The target was a virulence factor domain-containing protein from Actinomycetota, possibly a single domain of the full protein. Its binding site combined a stretch of beta strands with neighbouring helices, and the binder was a 120-residue nanobody.

Target sequence: MGNRRRRKSELMIISWRDIPAQVTAESGDQREKLLLSDRFQHAIDRAATVAGLTETSAYVQEWRRHPEPLSGDLETELVALVRSLEERYDSDALESLVRNGGLAEDFADSQDTQDGPSGSGRQEKDQT

Starting nanobody: QVQLQESGGGLVQPGGSLRLSCAASGLSISLQMMSWYRQAPGKERELVATTAADDSGAQYADSVKGRFTISRDNAKNTVSLQMNSLKPEDTAVYYCNLLAQEGYSFDDYWGQGTQVTVSS

A model of the two together, with the target as the first chain:
Amino acid sequence: MGNRRRRKSELMIISWRDIPAQVTAESGDQREKLLLSDRFQHAIDRAATVAGLTETSAYVQEWRRHPEPLSGDLETELVALVRSLEERYDSDALESLVRNGGLAEDFADSQDTQDGPSGSGRQEKDQT
Amino acid sequence: QVQLQESGGGLVQPGGSLRLSCAASGLSISLQMMSWYRQAPGKERELVATTAADDSGAQYADSVKGRFTISRDNAKNTVSLQMNSLKPEDTAVYYCNLLAQEGYSFDDYWGQGTQVTVSS
Repeated sequence: MGNRRRRKSELMIISWRDIPAQVTAESGDQREKLLLSDRFQHAIDRAATVAGLTETSAYVQEWRRHPEPLSGDLETELVALVRSLEERYDSDALESLVRNGGLAEDFADSQDTQDGPSGSGRQEKDQT
Repeated sequence: QVQLQESGGGLVQPGGSLRLSCAASGLSISLQMMSWYRQAPGKERELVATTAADDSGAQYADSVKGRFTISRDNAKNTVSLQMNSLKPEDTAVYYCNLLAQEGYSFDDYWGQGTQVTVSS
């Protein structure tokens, strides 16, 4: 590895399209992860069906990583981010994502906007 | 246990080519996200190329688009990075990364790295 120790401390949200599934936290040699509750897993499965992405290779290509800053205590911030995601993505929010194939809605009927109103696709999470 | 071993690095002149290879053991790379990262001295590790179940969805950093090609051979359990038109700015340690998925849980695995030096 040589002298390659300038790694950032960070949180990482792993999502299927715009539906989160797991948060990973890394600081130095410490690494922890925490899965979101089962309702997120169920929403991802339903969204993949709605999007017609049920073949394994198409489904797997939609996993995304969304980094977040980690400046304080790793475990405290990991739990806090997971709790925030659980609160933000209530049942109505998840149903909207499922209805749109796992993508956040926009102002038009276009679904290729990743994290914003209308336009072509990009990361759709404004919190990441 | 899962292990990744890079090879194919070396010294090459600007404009030259190298092909990196990453052999995985302990886990099939089929249906797993495979990536190449690089880290130059004094810089943060950066993503170079990534591919998932097949190469149709490969993504590249802007700095390497059109010059680098990621490919996978699931039968040999390897992923490769063809690097053409190499520039001094491509000098770095290159790392293979496997993002292993079990259900909705993910774990990263990293190789030891292979040095690429582009210099006249």

Nothing was tested at the bench: all structures and changes in binding were computed. Numbering runs sequentially along each chain and follows no antibody scheme.

At the start, the nanobody's first two binding loops, CDR1 and CDR2, met the target's helical Thr56, Ser57 and Gln61. The third loop, CDR3, lay mostly along the strands, among the target's Ile14, Arg31, Lys33, Trp63 and Arg65. Each mutant was made from, and compared with, the best design so far, called the reference.

## Mutant 1: positions 33, 57 and 101

Changing methionine 33 to isoleucine, glycine 57 to arginine and glutamine 101 to methionine gave a better predicted binder. The old residues had only grazed the target. Now Ile33 in CDR1 and Met101 in CDR3 both leaned on the target's Trp63, and Met101 also reached its Val60, plausibly burying more nonpolar surface. In CDR2, Arg57 lay against the target's Gln61 and formed a salt bridge with its Glu62, while the backbone at 53, 54 and 57 hydrogen-bonded to Gln61. The credit could not be divided, and all three mutations entered the reference.

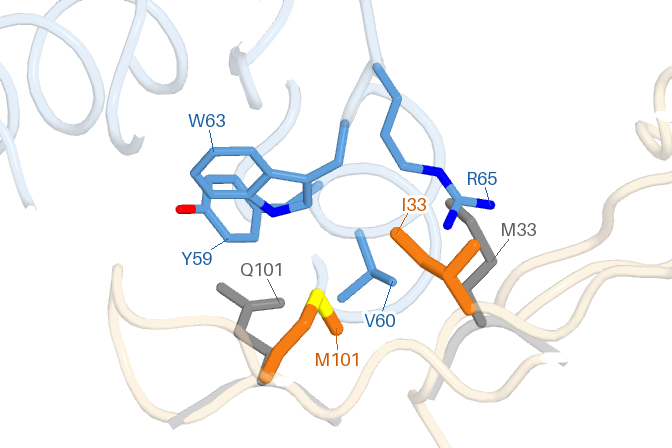
Glutamine 101 to methionine and methionine 33 to isoleucine near the target's Tyr59, Val60, Trp63 and Arg65, with old side chains gray, new ones orange and target residues blue. In every panel, a dashed line is a polar contact in that particular model; the text goes by what most predictions agree on, which may be fewer bonds.

## Mutant 2: positions 35, 57 and 104

Serine 35 to arginine, arginine 57 to methionine and tyrosine 104 to alanine were together predicted to weaken binding greatly. No reliable complex emerged, so only the old contacts offered clues. In CDR3, Tyr104 had nestled against the target's Gln41, Ile44 and Trp63 and hydrogen-bonded to its Asp45, a reach alanine lacks. Methionine could not keep the salt bridge to Glu62, and Arg35 in CDR1 may have been repelled by the target's Arg65.

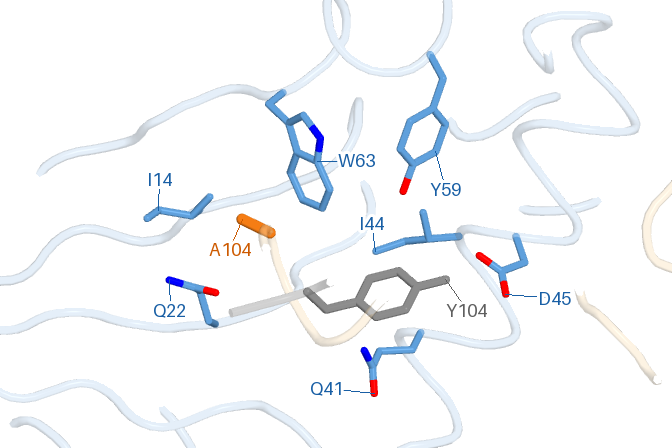
Tyrosine 104 to alanine, with target residues including Gln41, Ile44, Asp45 and Trp63.

## Mutant 3: position 97

With asparagine 97 to tryptophan, the modelled interaction got much weaker. Asn97, at the base of CDR3, had hydrogen-bonded to the target's Arg65. Tryptophan lacks that accepting oxygen and may have been too bulky, although the mutant's placement was too uncertain to show this.

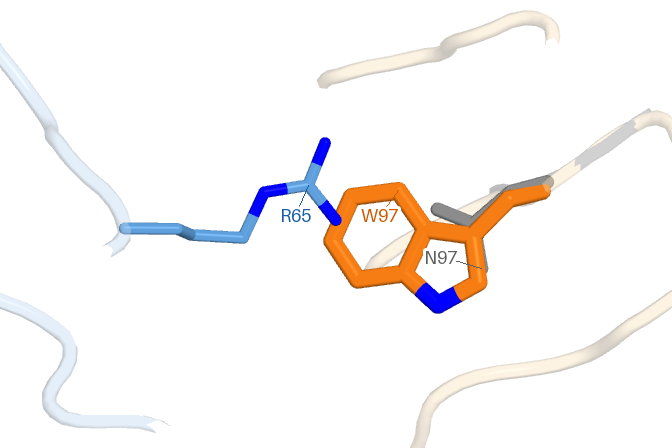
Asparagine 97 to tryptophan, overlaid on the reference pose beside the target's Arg65.

## Mutant 4: position 108

Aspartate 108 to tryptophan was predicted to strengthen binding. This CDR3 aspartate had formed salt bridges with the target's Arg31 and Arg65. Tryptophan instead spread across the target's Thr24, Glu26 and Arg31, hydrogen-bonding to Glu26 and, through the backbone, to Arg31. Exposed salt bridges often contribute little because water competes for the charges, so broad ring contact may have been worth more. Although the binder's Arg57 also lost its bridge to Glu62, this mutant became the reference.

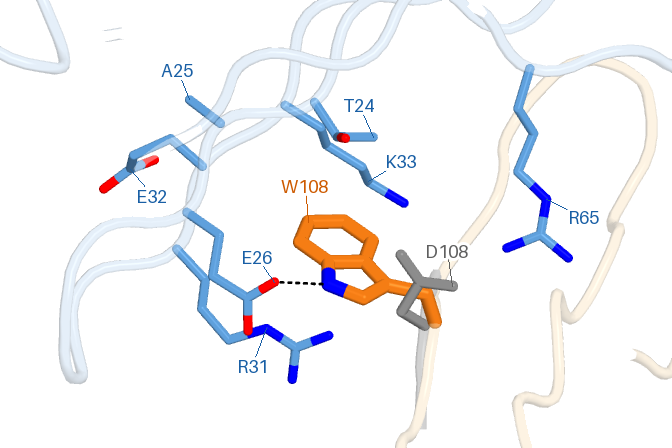
Aspartate 108 to tryptophan among the target's Thr24, Glu26, Arg31, Lys33 and Arg65.

## Mutant 5: position 53

The modelled interaction grew stronger with alanine 53 to threonine. In CDR2, alanine had simply rested on the target's Ser57. Threonine, which offers both a hydroxyl and a methyl group, hydrogen-bonded to the target's Ser57 and Gln61 and also touched its Val60, apparently suiting this partly polar helix face.

Elsewhere, the binder's Ala52 lost contact with Val60, but its Arg57 regained Glu62, and its framework residues Arg45 and Trp110 gained hydrogen bonds to the target's Lys8 and Glu26, respectively. Thr53 was carried forward.

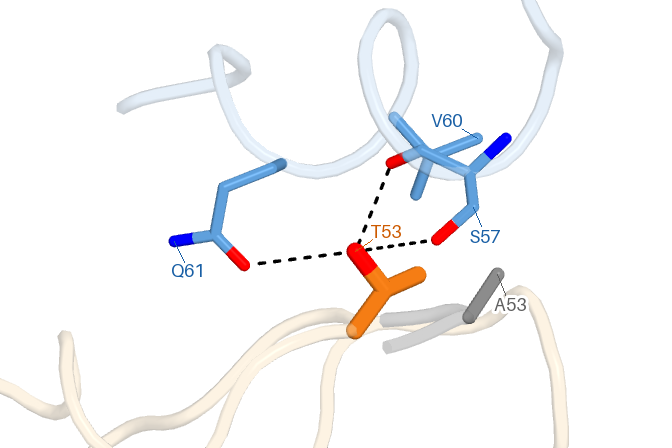
Alanine 53 to threonine beside the target's Ser57, Val60 and Gln61.

## Mutant 6: position 106

Phenylalanine 106 to glutamine made a far poorer predicted binder, which the model could not place with confidence. The CDR3 ring had sat against the target's Ile14 and Trp63, with backbone hydrogen bonds to its Gln22 and Lys33. A flexible, polar amide was probably a poor match for that hydrophobic patch.

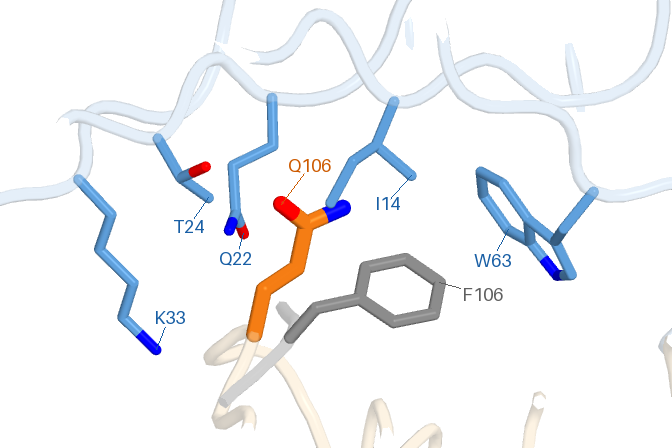
Phenylalanine 106 to glutamine, overlaid on the reference pose near the target's Ile14, Gln22, Lys33 and Trp63.

## Mutant 7: position 107

Predicted binding weakened sharply on changing aspartate 107 to alanine. This removed CDR3's salt bridge to the target's Lys33 and left no dependable pose. Unlike its neighbour at 108, this acid seemed to matter, perhaps by holding the loop against the strand.

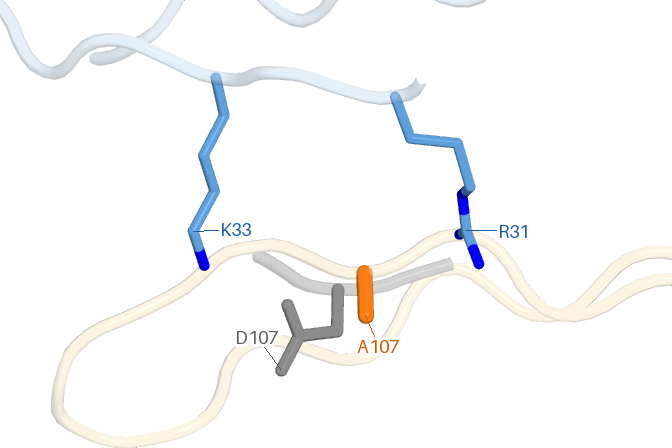
Aspartate 107 to alanine, overlaid on the reference pose by the target's Arg31 and Lys33.

## Mutant 8: position 57

Returning arginine 57 to glycine made the modelled interaction far weaker. Glycine kept no lasting hold on the target, so the contact with Gln61 and the salt bridge to Glu62 disappeared. The binder's Thr53 and Asp54 also lost their backbone hydrogen bonds to Gln61. Arginine therefore seemed to steady CDR2 as well as supplying charge.

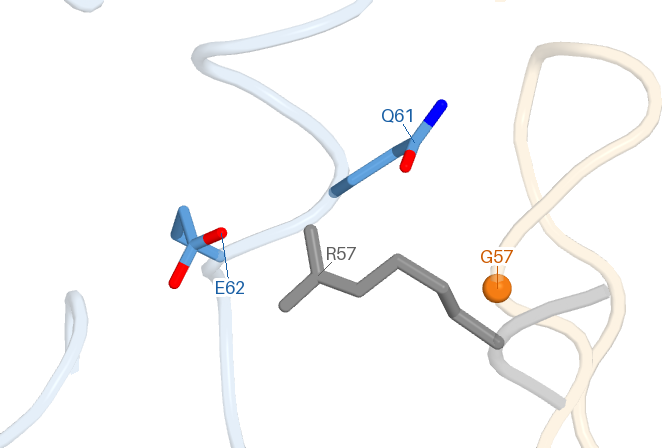
Arginine 57 to glycine beside the target's Gln61 and Glu62.

## Mutant 9: positions 31, 53 and 108

Combining leucine 31 to isoleucine, threonine 53 to histidine and tryptophan 108 to arginine produced a much poorer predicted binder. Its position was unresolved. Leu31 in CDR1 had touched the target's Thr56, and isoleucine changed the shape offered there. Histidine may have crowded the helix where threonine fitted, while Arg108 may have been repelled by the target's Arg31 and Lys33. No single cause was isolated.

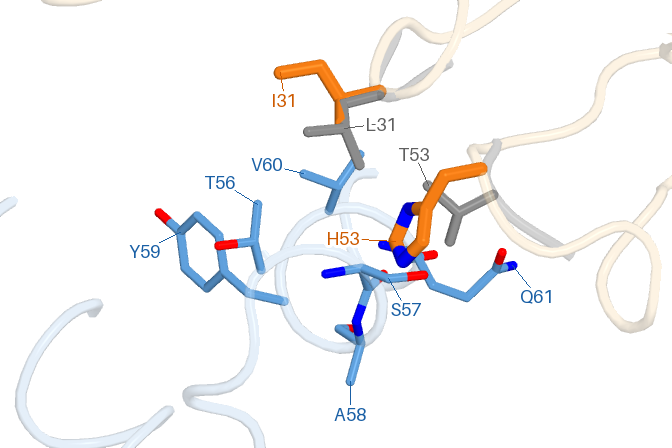
Threonine 53 to histidine and leucine 31 to isoleucine, overlaid on the reference pose along the target's Thr56 to Gln61.

## Mutant 10: positions 99, 107 and 109

Three CDR3 mutations, leucine 99 to proline, aspartate 107 to serine and tyrosine 109 to histidine, were predicted to weaken binding severely. No trustworthy pose was found. Leu99 had lain against the target's Ile14 and Arg65, and proline may have distorted the loop, whereas Tyr109 had only brushed the target's Arg31. Given the result with Ala107, losing the charge opposite Lys33 might alone have been enough.

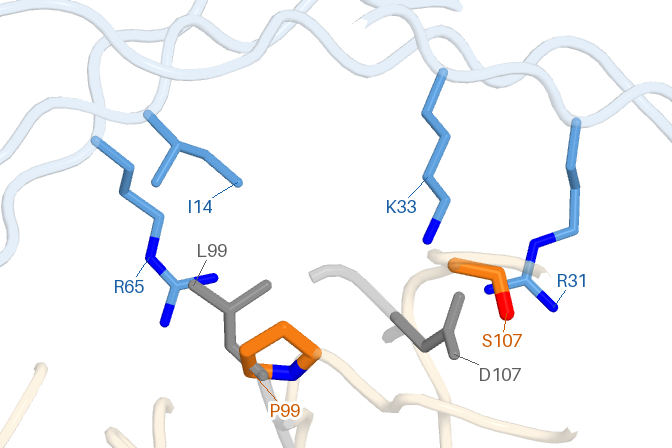
Leucine 99 to proline and aspartate 107 to serine, overlaid on the reference pose near the target's Ile14, Arg31, Lys33 and Arg65.

## Mutant 11: positions 104, 105 and 109

The modelled interaction became much weaker with tyrosine 104 to aspartate, serine 105 to isoleucine and tyrosine 109 to histidine. Aspartate replaced a ring with a negative charge near the target's Asp45, inviting repulsion. Isoleucine lacked the hydroxyl with which Ser105, beside the target's Leu35, had bonded to its Lys33. Without a settled pose or separate mutants, these remained suggestions, and the role of His109 stayed unknown.

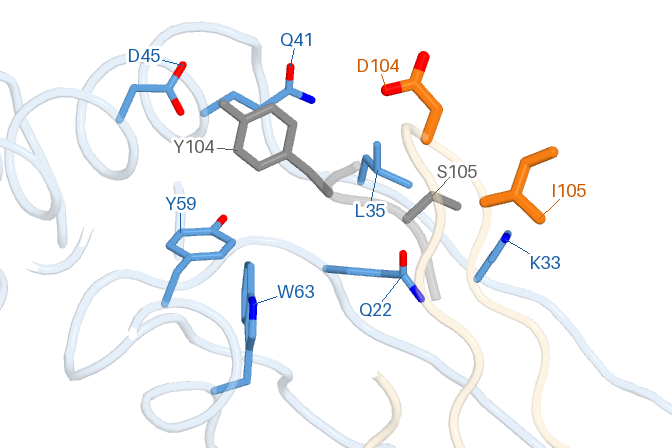
Tyrosine 104 to aspartate and serine 105 to isoleucine, overlaid on the reference pose by the target's Lys33, Leu35, Gln41 and Asp45.

## Mutant 12: position 106

Phenylalanine 106 to glycine was a far poorer predicted binder, with no clear docking position. Glycine could in principle keep the backbone hydrogen bonds, but offered nothing to cover the target's Ile14 and Trp63. Together with the glutamine result, this pointed to the missing ring as the problem.

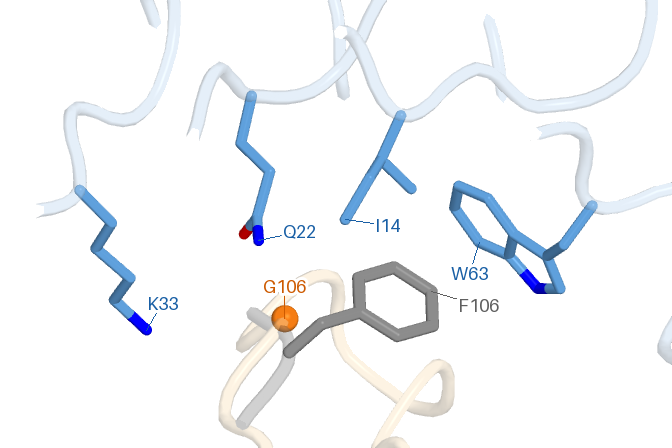
Phenylalanine 106 to glycine near the target's Ile14, Gln22, Lys33 and Trp63.

## Mutant 13: positions 54, 57 and 99

Aspartate 54 to isoleucine, arginine 57 to histidine and leucine 99 to isoleucine jointly caused a large drop in predicted binding. The complex could not be modelled reliably. Histidine, shorter and mostly uncharged, was unlikely to replace arginine opposite the target's Glu62. The isoleucines might also have disturbed the backbone bond from position 54 to Gln61, or the fit of position 99 against Ile14.

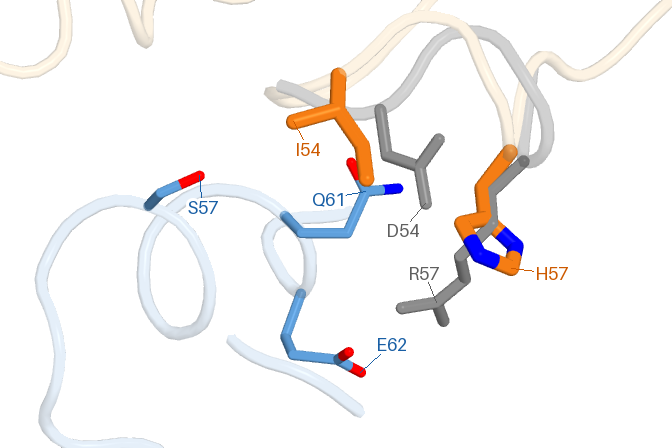
Arginine 57 to histidine and aspartate 54 to isoleucine, overlaid on the reference pose beside the target's Ser57, Gln61 and Glu62.

## Mutant 14: position 108

Tryptophan 108 to phenylalanine yielded a poorer predicted binder. The smaller ring kept contact with the target's Thr24 and the backbone bond to its Arg31, and now touched Ile14. However, it no longer lay against Glu26, Arg31 or Lys33, and had no ring nitrogen to bond with Glu26. The binder also lost its Leu99 contact with Ile14, its Arg45 packing against Lys8 and a Thr53 hydrogen bond to Gln61. Aromatic character alone seemed insufficient.

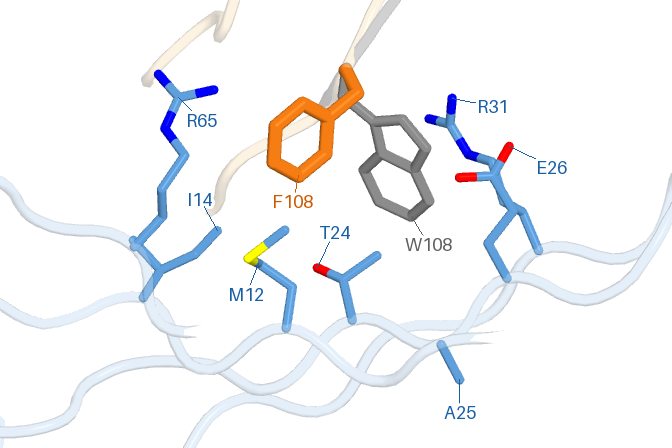
Tryptophan 108 to phenylalanine among the target's Ile14, Thr24, Glu26 and Arg31.

## Mutant 15: position 106

Changing phenylalanine 106 to leucine was predicted to weaken binding greatly. Leucine kept the backbone bonds to the target's Gln22 and Lys33 and still touched its Trp63. However, the nanobody shifted, and neither Leu106 nor its Leu99 reached the target's Ile14. This patch apparently needed the ring's size and shape as well as hydrophobicity.

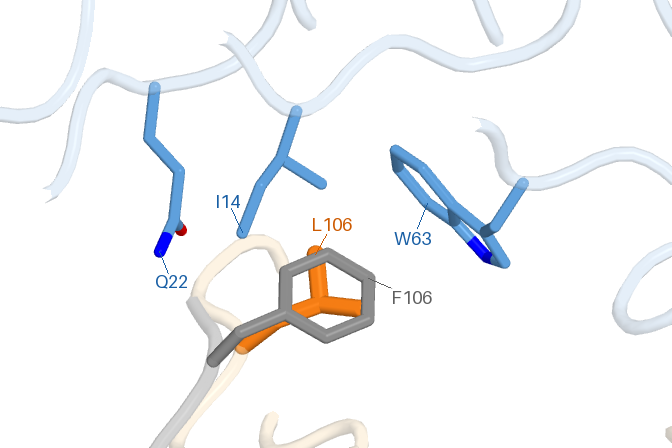
Phenylalanine 106 to leucine by the target's Ile14, Gln22 and Trp63.

## The resulting design

Mutant 5 was the best overall, a far better predicted binder than the starting nanobody, with a confidently modelled interface. It carried Ile33, Thr53, Arg57, Met101 and Trp108.

Final nanobody: QVQLQESGGGLVQPGGSLRLSCAASGLSISLQIMSWYRQAPGKERELVATTATDDSRAQYADSVKGRFTISRDNAKNTVSLQMNSLKPEDTAVYYCNLLAMEGYSFDWYWGQGTQVTVSS

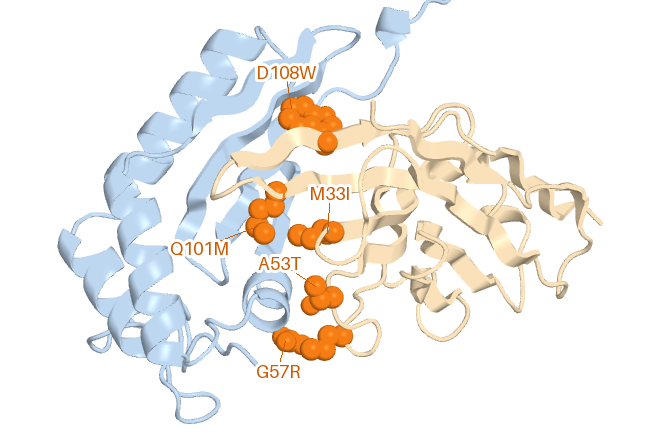
The final complex, with the target pale blue, the binder pale orange and side chains that differ from the start as orange spheres.

Along the strands, the predictions favored a binder with phenylalanine at 106 to cover the target's Ile14 and Trp63, aspartate at 107 to pair with its Lys33, tryptophan at 108 to span its Thr24, Glu26 and Arg31, and a small polar asparagine at 97 facing its Arg65. On the helix, they favored threonine at 53 for the target's Ser57 and Gln61, and arginine at 57 for its Gln61 and Glu62. Hydrophobic side chains at binder positions 33, 99 and 101 and tyrosine at 104 also looked suitable, but were only changed in combination.

The predictions argued against shrinking the rings at 106 and 108, removing the charges at 57 and 107, or adding bulk at 97. More tentatively, they also discouraged placing like charges beside the target's Arg31, Asp45 or Arg65.